Engineer: The target is the transcription elongation factor GreA/GreB C-terminal domain-containing protein from Alphaproteobacteria.

Target sequence: MERNVSKLSTFKLQPEILVGENEHRKLLVLALSGVGHTADAADDLLYELERARIRPDHALPPDTVRMGSTVRYRTEAGETRQVRLVYPGAADISQGAVSVLTPVGTALIGLRTGQSITWTTRDGRRSVLTILEVTDPSEPDPEFPSAA

Starting minibinder sequence: PNEDSYSEAETDRGLYEFIALFKEIRRAQPGLSPLEIMMRVGQRLSISMLRRLRNEFDDEDVAREFQEVIANREAQ

Computed backbone of the complex, before any changes:
């Protein structure tokens, strides 16, 4: 068992996240603007963005979670969930659209398929999620078929 | 992509300027609310740029905050 003090500090899963340069700037503005007035959510997003590795938006690996991505992930309890990551104004639980300014949304941004991250759920518990699949945000919304 | 590239470059510059100024003012006066800081940043940006930044986001709360900054500038 690897539970001594030094091993406990390395148990936390905080993989490097990748964020596109333009998207990084837009997310910083969102977090700084005070939108939603949930200080914890904004602080959590700022923390992730400040540690992010920034790349040109077009150079991100295609399986990188970005705004608009549809993400399948596995919870620590073994449940599989699927969400589309959106800005707060587009959030809609009935359509599976989850705001980046939520605990799970902040945990997802910038991860790639196969990565796991330790995050704090809304009820304050630590948990782990694992990215199973990321679908390109260019996929048409079923409600709004692509016209062109 | 020459038609849209100049517009995207201007928006990127505006976002960078907003972020840099916001952080500078917040560090110097940590008691200000986000809107108060945005008002001060808004004095340093053109109204045209403020409208461009407002339009960058679909989020109604972000857009409202930028609109308040624009209205404050237009009242001066």
């Amino acid at each position: 068992m690897e539970r001594n003090v030094s091993k406990l500090s390395t148990f936390k899963l905080q993989p490097e996240i990748l964020v596109g340069e333009n998207e990084h700037r837009k997310l910083l503005v969102l977090a700084l603007s005070g939108v939603g007035h949930t200080a914890d959510a904004a602080d959590d997003l700022l923390y992730e963005l400040e540690r992010a590795r920034i790349r040109p938006d077009h150079a991100l690996p295609p399986d990188t979670v970005r705004m608009g991505s549809t993400v399948r992930y596995r919870t620590e309890a073994g449940e599989t969930r699927q969400v589309r990551l959106v800005y707060p104004g587009a959030a809609d639980i009935s359509q599976g659209a989850v705001s980046v300014l939520t605990p799970v949304g902040t945990a997802l941004i910038g991860l790639r398929t196969g990565q796991s991250i330790t995050w704090t759920t809304r009820d304050g518990r630590r948990s782990v999620l694992t990215i199973l699949e990321v679908t390109d945000p260019s996929e048409p919304d079923p409600e709004f078929p692509s016209a062109a | 992509p020459n038609e849209d590239s100049y517009s995207e470059a201007e928006t990127d510059r505006g976002l960078y300027e907003f972020i840099a100024l916001f952080k500078e003012i917040r560090r110097a006066q940590p008691g200000l609310s986000p809107l108060e800081i945005m008002m001060r940043v808004g004095q340093r940006l053109s109204i045209s740029m403020l409208r461009r930044l407002r339009n960058e986001f679909d989020d109604e709360d972000v857009a409202r905050e930028f609109q308040e900054v624009i209205a404050n500038r237009e009242a001066q």

Analyst: All structures and binding effects discussed here are computed rather than measured.

Engineer: The first candidate is M38Y+E56Y. Binder M38 rests on target S33, and E56 forms a salt bridge with target K26. Is this a poorer binder than the start?

Analyst: Yes, it is predicted to be poorer, and it has no reliable bound pose. Losing the charge pair or adding bulky rings could be responsible, but the two swaps can't be separated.

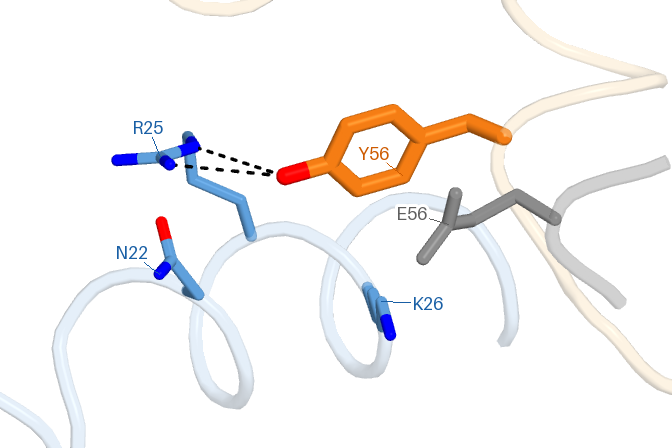
Binder swap E56Y, with the old side chain gray, the new one orange, and target N22, R25 and K26 blue. Dashes in these pictures mark polar contacts in a single prediction; the text follows the consensus of the predictions, so the two can differ.

Engineer: Binder R26, in helix 1, only grazes target L32 and L46. Is binding enhanced by R26Y?

Analyst: No, predicted binding is diminished, with no dependable placement on the target. A rigid ring may fit less easily there than flexible arginine.

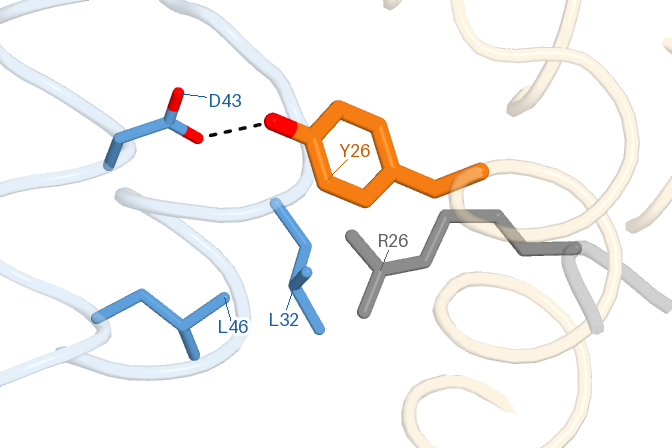
Binder swap R26Y with target L32, D43 and L46.

Engineer: R26W+E56Q changes that same arginine and the binder's salt bridge to target K26. Can I order it without worrying about losing binding?

Analyst: No, modelled binding drops, and the pose is uncertain. Tryptophan adds bulk and glutamine removes a charge, so either could contribute.

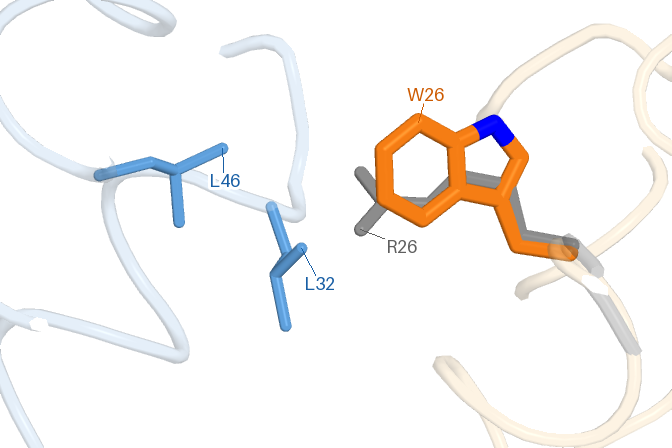
Binder swap R26W, overlaid on the earlier pose, with target L32 and L46.

Engineer: Binder E65, in helix 4, brushes target S33 and G34. Is E65R a poorer binder than the start?

Analyst: No, it is predicted to be better and becomes the best design so far. R65 donates a hydrogen bond to the backbone of target G34, which charged glutamate cannot do. That ability may suit this loop.

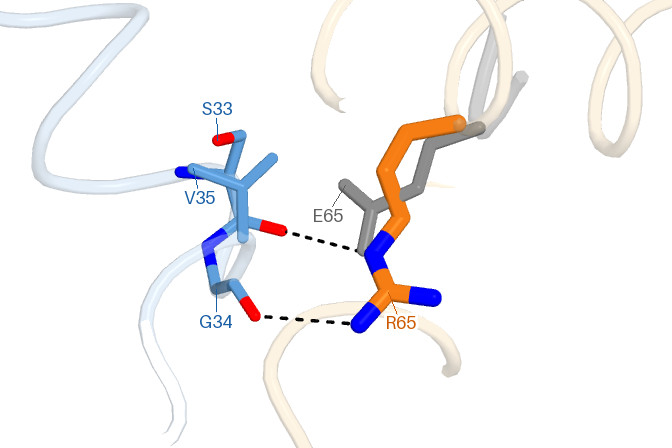
Binder swap E65R with target S33, G34 and V35.

Engineer: Binder I19, in helix 1, lies against target R25, L28, V29 and L32. Does I19V enhance binding?

Analyst: No, computed binding is diminished. Valine, one carbon shorter, keeps only target L28. The lost packing seems to outweigh a new salt bridge from binder D12 to target R25.

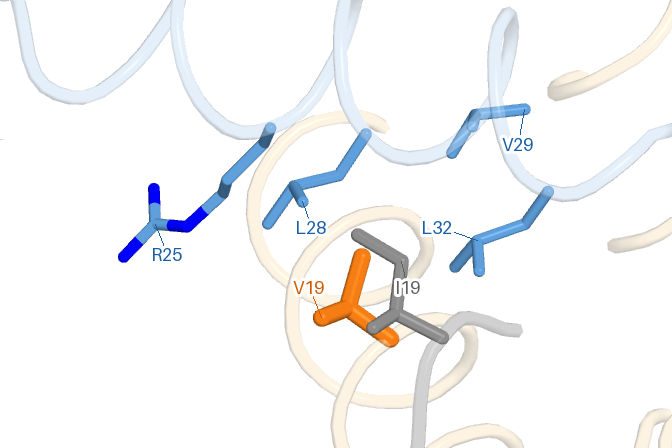
Binder swap I19V with target R25, L28, V29 and L32.

Engineer: M38Q changes the helix 2 methionine that meets target S33. Can I order it without losing binding?

Analyst: Yes, binding is expected to hold steady, though the swap isn't kept. Glutamine is similar in length and still meets S33. Binder D12 pairs with target R25, while binder D59, V62 and R65 lose contacts with target P88, V35 and G34, respectively.

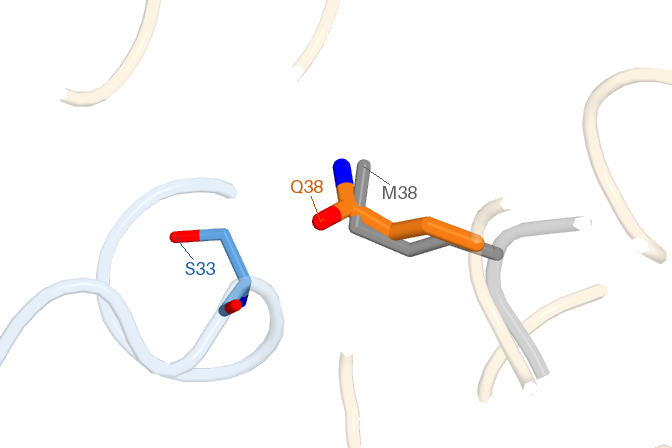
Binder swap M38Q with target S33.

Engineer: Binder P34, in helix 2, sits on target G34, and loop residue F57 covers target K26 and V29. Is P34I+F57N poorer than the best design so far?

Analyst: Yes, far poorer in the predictions, with no trustworthy pose. Replacing proline may disturb a close approach to the target's backbone, and asparagine gives up aromatic packing. This pair alone can't apportion the loss.

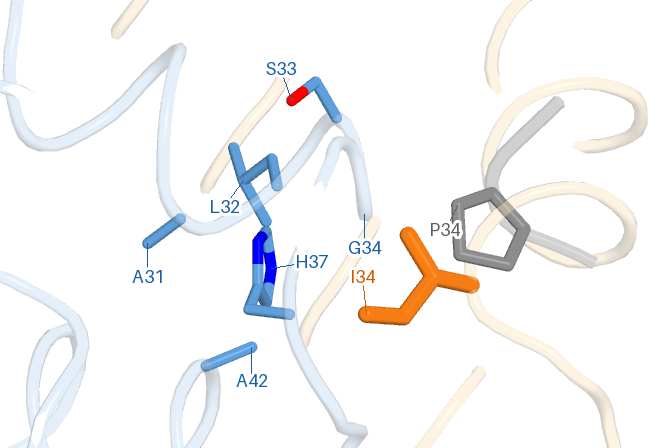
Binder swap P34I with target L32, S33 and G34.

Engineer: Binder R65 hydrogen-bonds to the backbone of target G34. Is binding enhanced by R65K?

Analyst: No, predicted binding is essentially unaltered, so arginine stays. Lysine leans on target V35, binder P34 reaches target S33, and the backbone of binder E56 bonds to target K26. A long, positive side chain may matter more than one particular hydrogen bond.

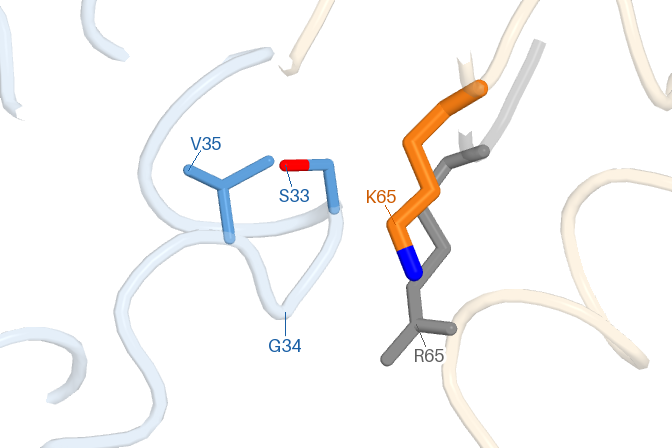
Binder swap R65K with target S33, G34 and V35.

Engineer: R26I replaces the binder arginine that skims target L32 and L46. Can I order it and expect to keep binding?

Analyst: No, binding is predicted to drop. Isoleucine just brushes L32. Binder D12 pairs with target R25, but binder V62 leaves target L30 and R65 loses its bond to target G34. Arginine's length or charge may help, though its sparse contacts don't show how.

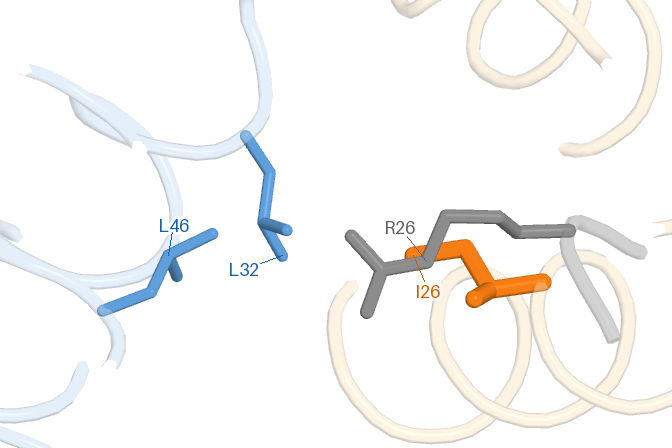
Binder swap R26I with target L32 and L46.

Engineer: I19W enlarges the binder residue lying on target R25, L28, V29 and L32. Is it a poorer binder?

Analyst: No, it is modelled as equivalent, and isoleucine stays. The pose shifts, with tryptophan against target H24, L28, L32, L49 and E50. Binder F18 moves from target V29 to L32, and binder D12 and L15 gain target R25 and L28. Binder E56 loses its salt bridge and D59 leaves target P88, so gains and losses may cancel.

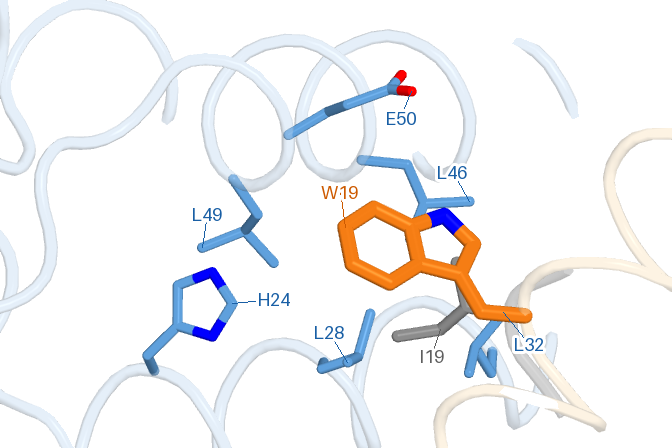
Binder swap I19W, with the old binder overlaid on the new pose, beside target H24, L28, L32, L49 and E50.

Engineer: Binder D12, in helix 1, makes only glancing contact with target N22 and R25. Does D12G enhance binding?

Analyst: Yes, predicted binding is enhanced, and the swap is carried forward. Glycine hardly reaches R25. Binder P34 gains target S33, binder E56 trades its salt bridge with target K26 for a backbone hydrogen bond, and binder R65 loses its bond to target G34. These contacts don't explain the gain.

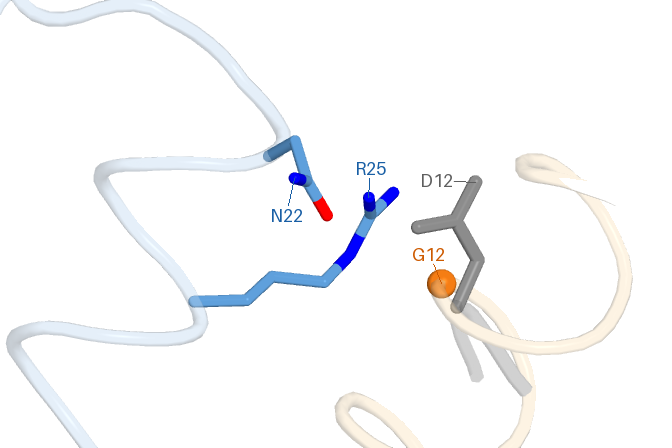
Binder swap D12G with target N22 and R25.

Engineer: Binder E56 now bonds through its backbone to target K26, and R65 bonds to the backbone of target S33. Can I order E56D+R65E without risking binding?

Analyst: No, computed binding falls sharply, and no reliable pose emerges. Glutamate at 65 undoes an earlier favorable swap, which probably contributes, but shortening E56 may also cost something.

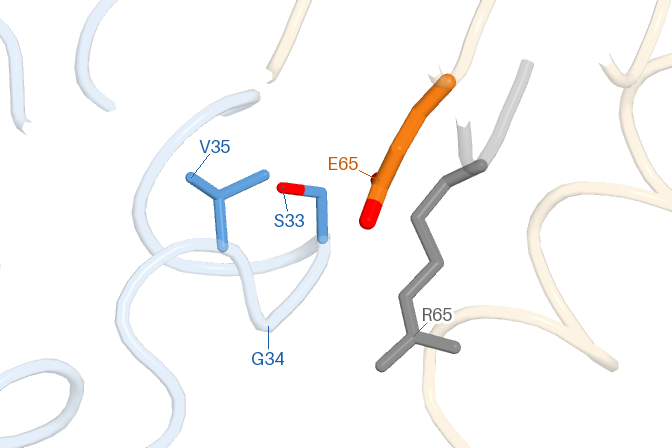
Binder swap R65E with target S33, G34 and V35.

Engineer: Binder F57 covers target K26 and V29, and F66, in helix 4, also meets V29. Is F57R+F66I a poorer binder?

Analyst: Yes, it is predicted to be far poorer, with its placement unresolved. Removing both rings may strip cover from V29, and arginine brings a positive charge near K26. Neither swap is isolated here.

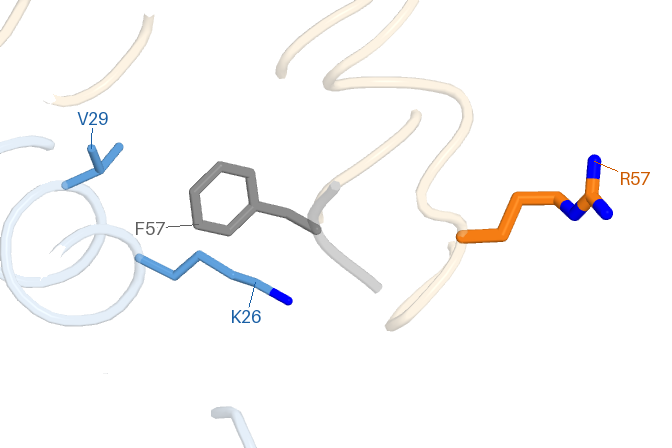
Binder swap F57R, overlaid on the earlier pose, with target K26 and V29.

Engineer: Binder loop residue D59 rests on target Y87 and hydrogen-bonds to the backbone of target G89. Is binding enhanced by D59W?

Analyst: No, modelled binding is greatly diminished. Tryptophan contacts target L30 and Y87 but loses the G89 bond. Binder E56 also loses its bond to target K26, and binder V62 comes off L30. The site seems to favor a small hydrogen-bond acceptor.

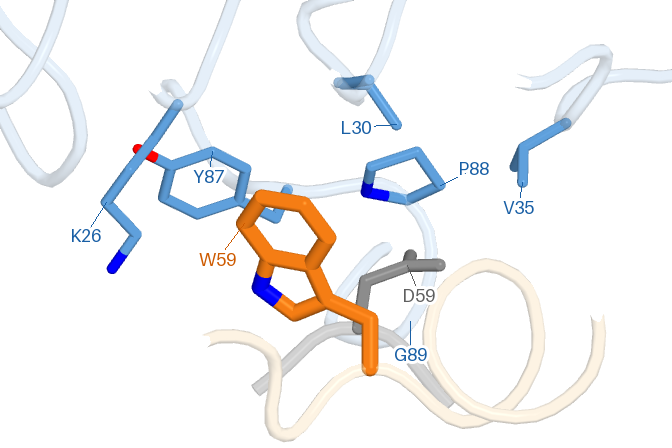
Binder swap D59W with target L30, Y87 and G89.

Engineer: Binder Y16, in helix 1, lies along target R25. Can I order Y16D without worrying about binding?

Analyst: Yes, binding is predicted to improve greatly, making this the best design so far. Aspartate still lies against R25 and adds a salt bridge to it, so charge pairing is the likely reason.

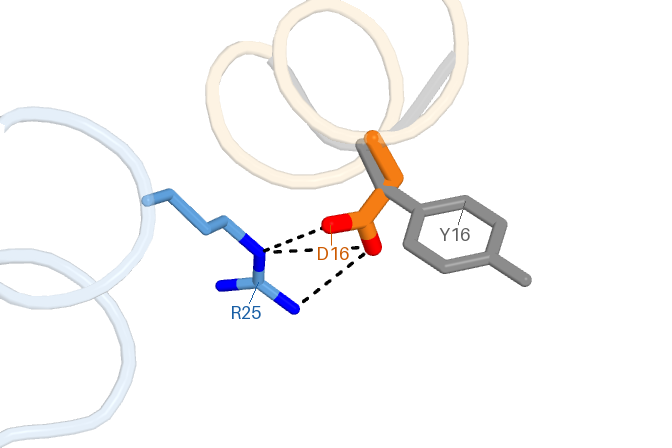
Binder swap Y16D with target R25.

Engineer: Binder F18, in helix 1, touches target V29, and V62, in helix 4, touches target L30. Is F18R+V62K a poorer binder?

Analyst: Yes, far poorer by prediction, with no credible pose. Both swaps put charges against hydrophobic residues, where shedding water is probably costly. Their separate shares are unknown.

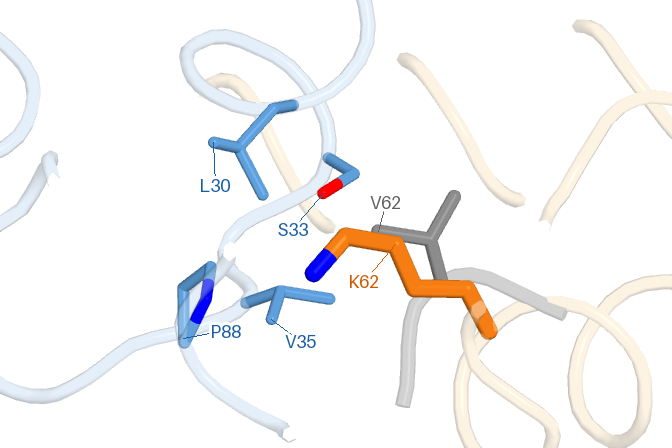
Binder swap V62K, overlaid on the earlier pose, with target L30, S33, V35 and P88.

Engineer: V62S changes only that binder valine on target L30. Is binding enhanced?

Analyst: No, predicted binding is diminished. Serine scarcely reaches L30, and binder D59 loses its bond to target G89. A small polar side chain probably leaves this hydrophobic spot underfilled.

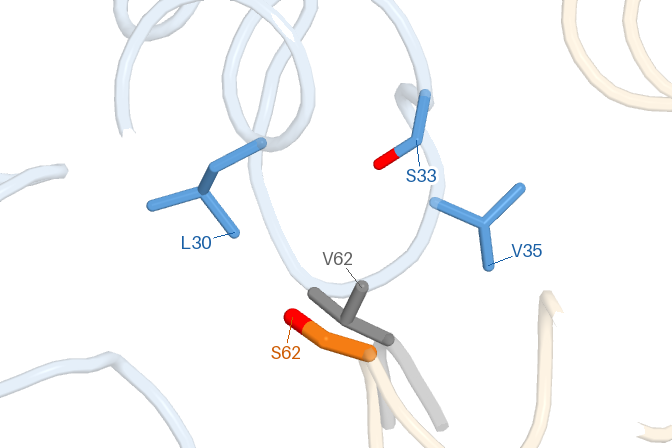
Binder swap V62S with target L30, S33 and V35.

Engineer: F57N alone removes the binder's ring from target K26 and V29. Can I order it without losing binding?

Analyst: Yes, computed binding holds steady, though the swap isn't kept. Asparagine only grazes V29, but the loop seems to compensate: binder D58 forms a salt bridge with K26 and meets target Y87, while D59 reaches target L30. This suggests the P34I+F57N loss comes from P34I or the combination.

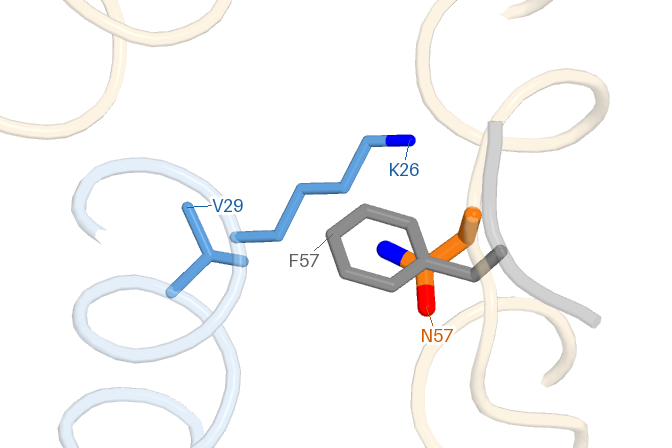
Binder swap F57N with target K26 and V29.

Engineer: Binder L15, in helix 1, touches target R25, and F57 still covers target K26 and V29. Is L15F+F57Q poorer than the best design so far?

Analyst: No, it is predicted to be better, and both swaps stay. F15 spans R25, K26 and V29, while Q57 just brushes V29. Binder D58 pairs with K26 and meets target Y87, and binder K23 reaches target L32. Binder D16 loses its packing against R25 but keeps the salt bridge. The new ring may take over from the old one, though neither swap can be credited alone.

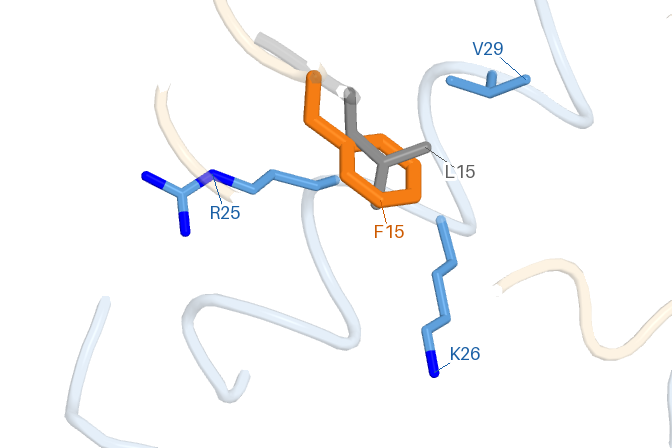
Binder swap L15F with target R25, K26 and V29.

Engineer: Which design is best overall?

Analyst: The one carrying D12G+L15F+Y16D+F57Q+E65R. It is predicted to bind far better than the start, and its interface is modelled with confidence.

Final sequence: PNEDSYSEAETGRGFDEFIALFKEIRRAQPGLSPLEIMMRVGQRLSISMLRRLRNEQDDEDVARRFQEVIANREAQ

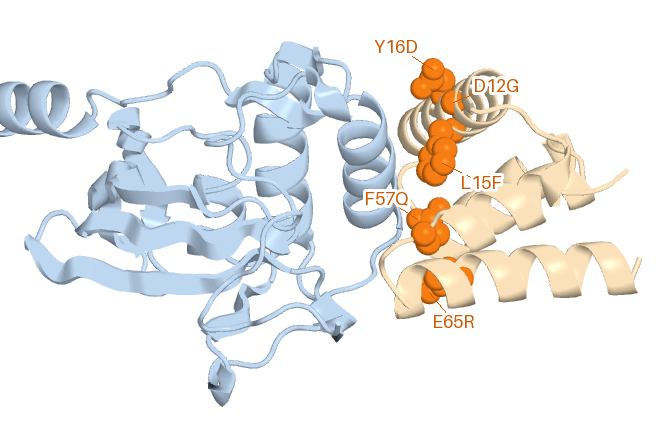
The whole final complex, with the target pale blue, the binder pale orange and side chains that differ from the start as orange spheres.

Engineer: What does this target want from a binder?

Analyst: The predictions favor hydrophobic cover over the target helix bearing L28, V29, L30 and L32, supplied by binder F15, F18, I19, F22, V62 and F66. Position 19 does better with more bulk than valine, and 62 with a nonpolar side chain. Binder P34 and M38 meet the end of that helix, where glutamine also serves at 38.

Around this patch, they favor aspartate at binder 16 for target R25, a small acceptor at 59 for the backbone of target G89, and arginine or lysine at 65 near target S33 to V35. Glycine is preferred to aspartate at binder 12, and 57 can be neutral and polar, with binder D58 then pairing with target K26.

They argue against charges on the hydrophobic patch, tryptophan at binder 59, glutamate at 65, and aromatic or branched replacements for binder R26.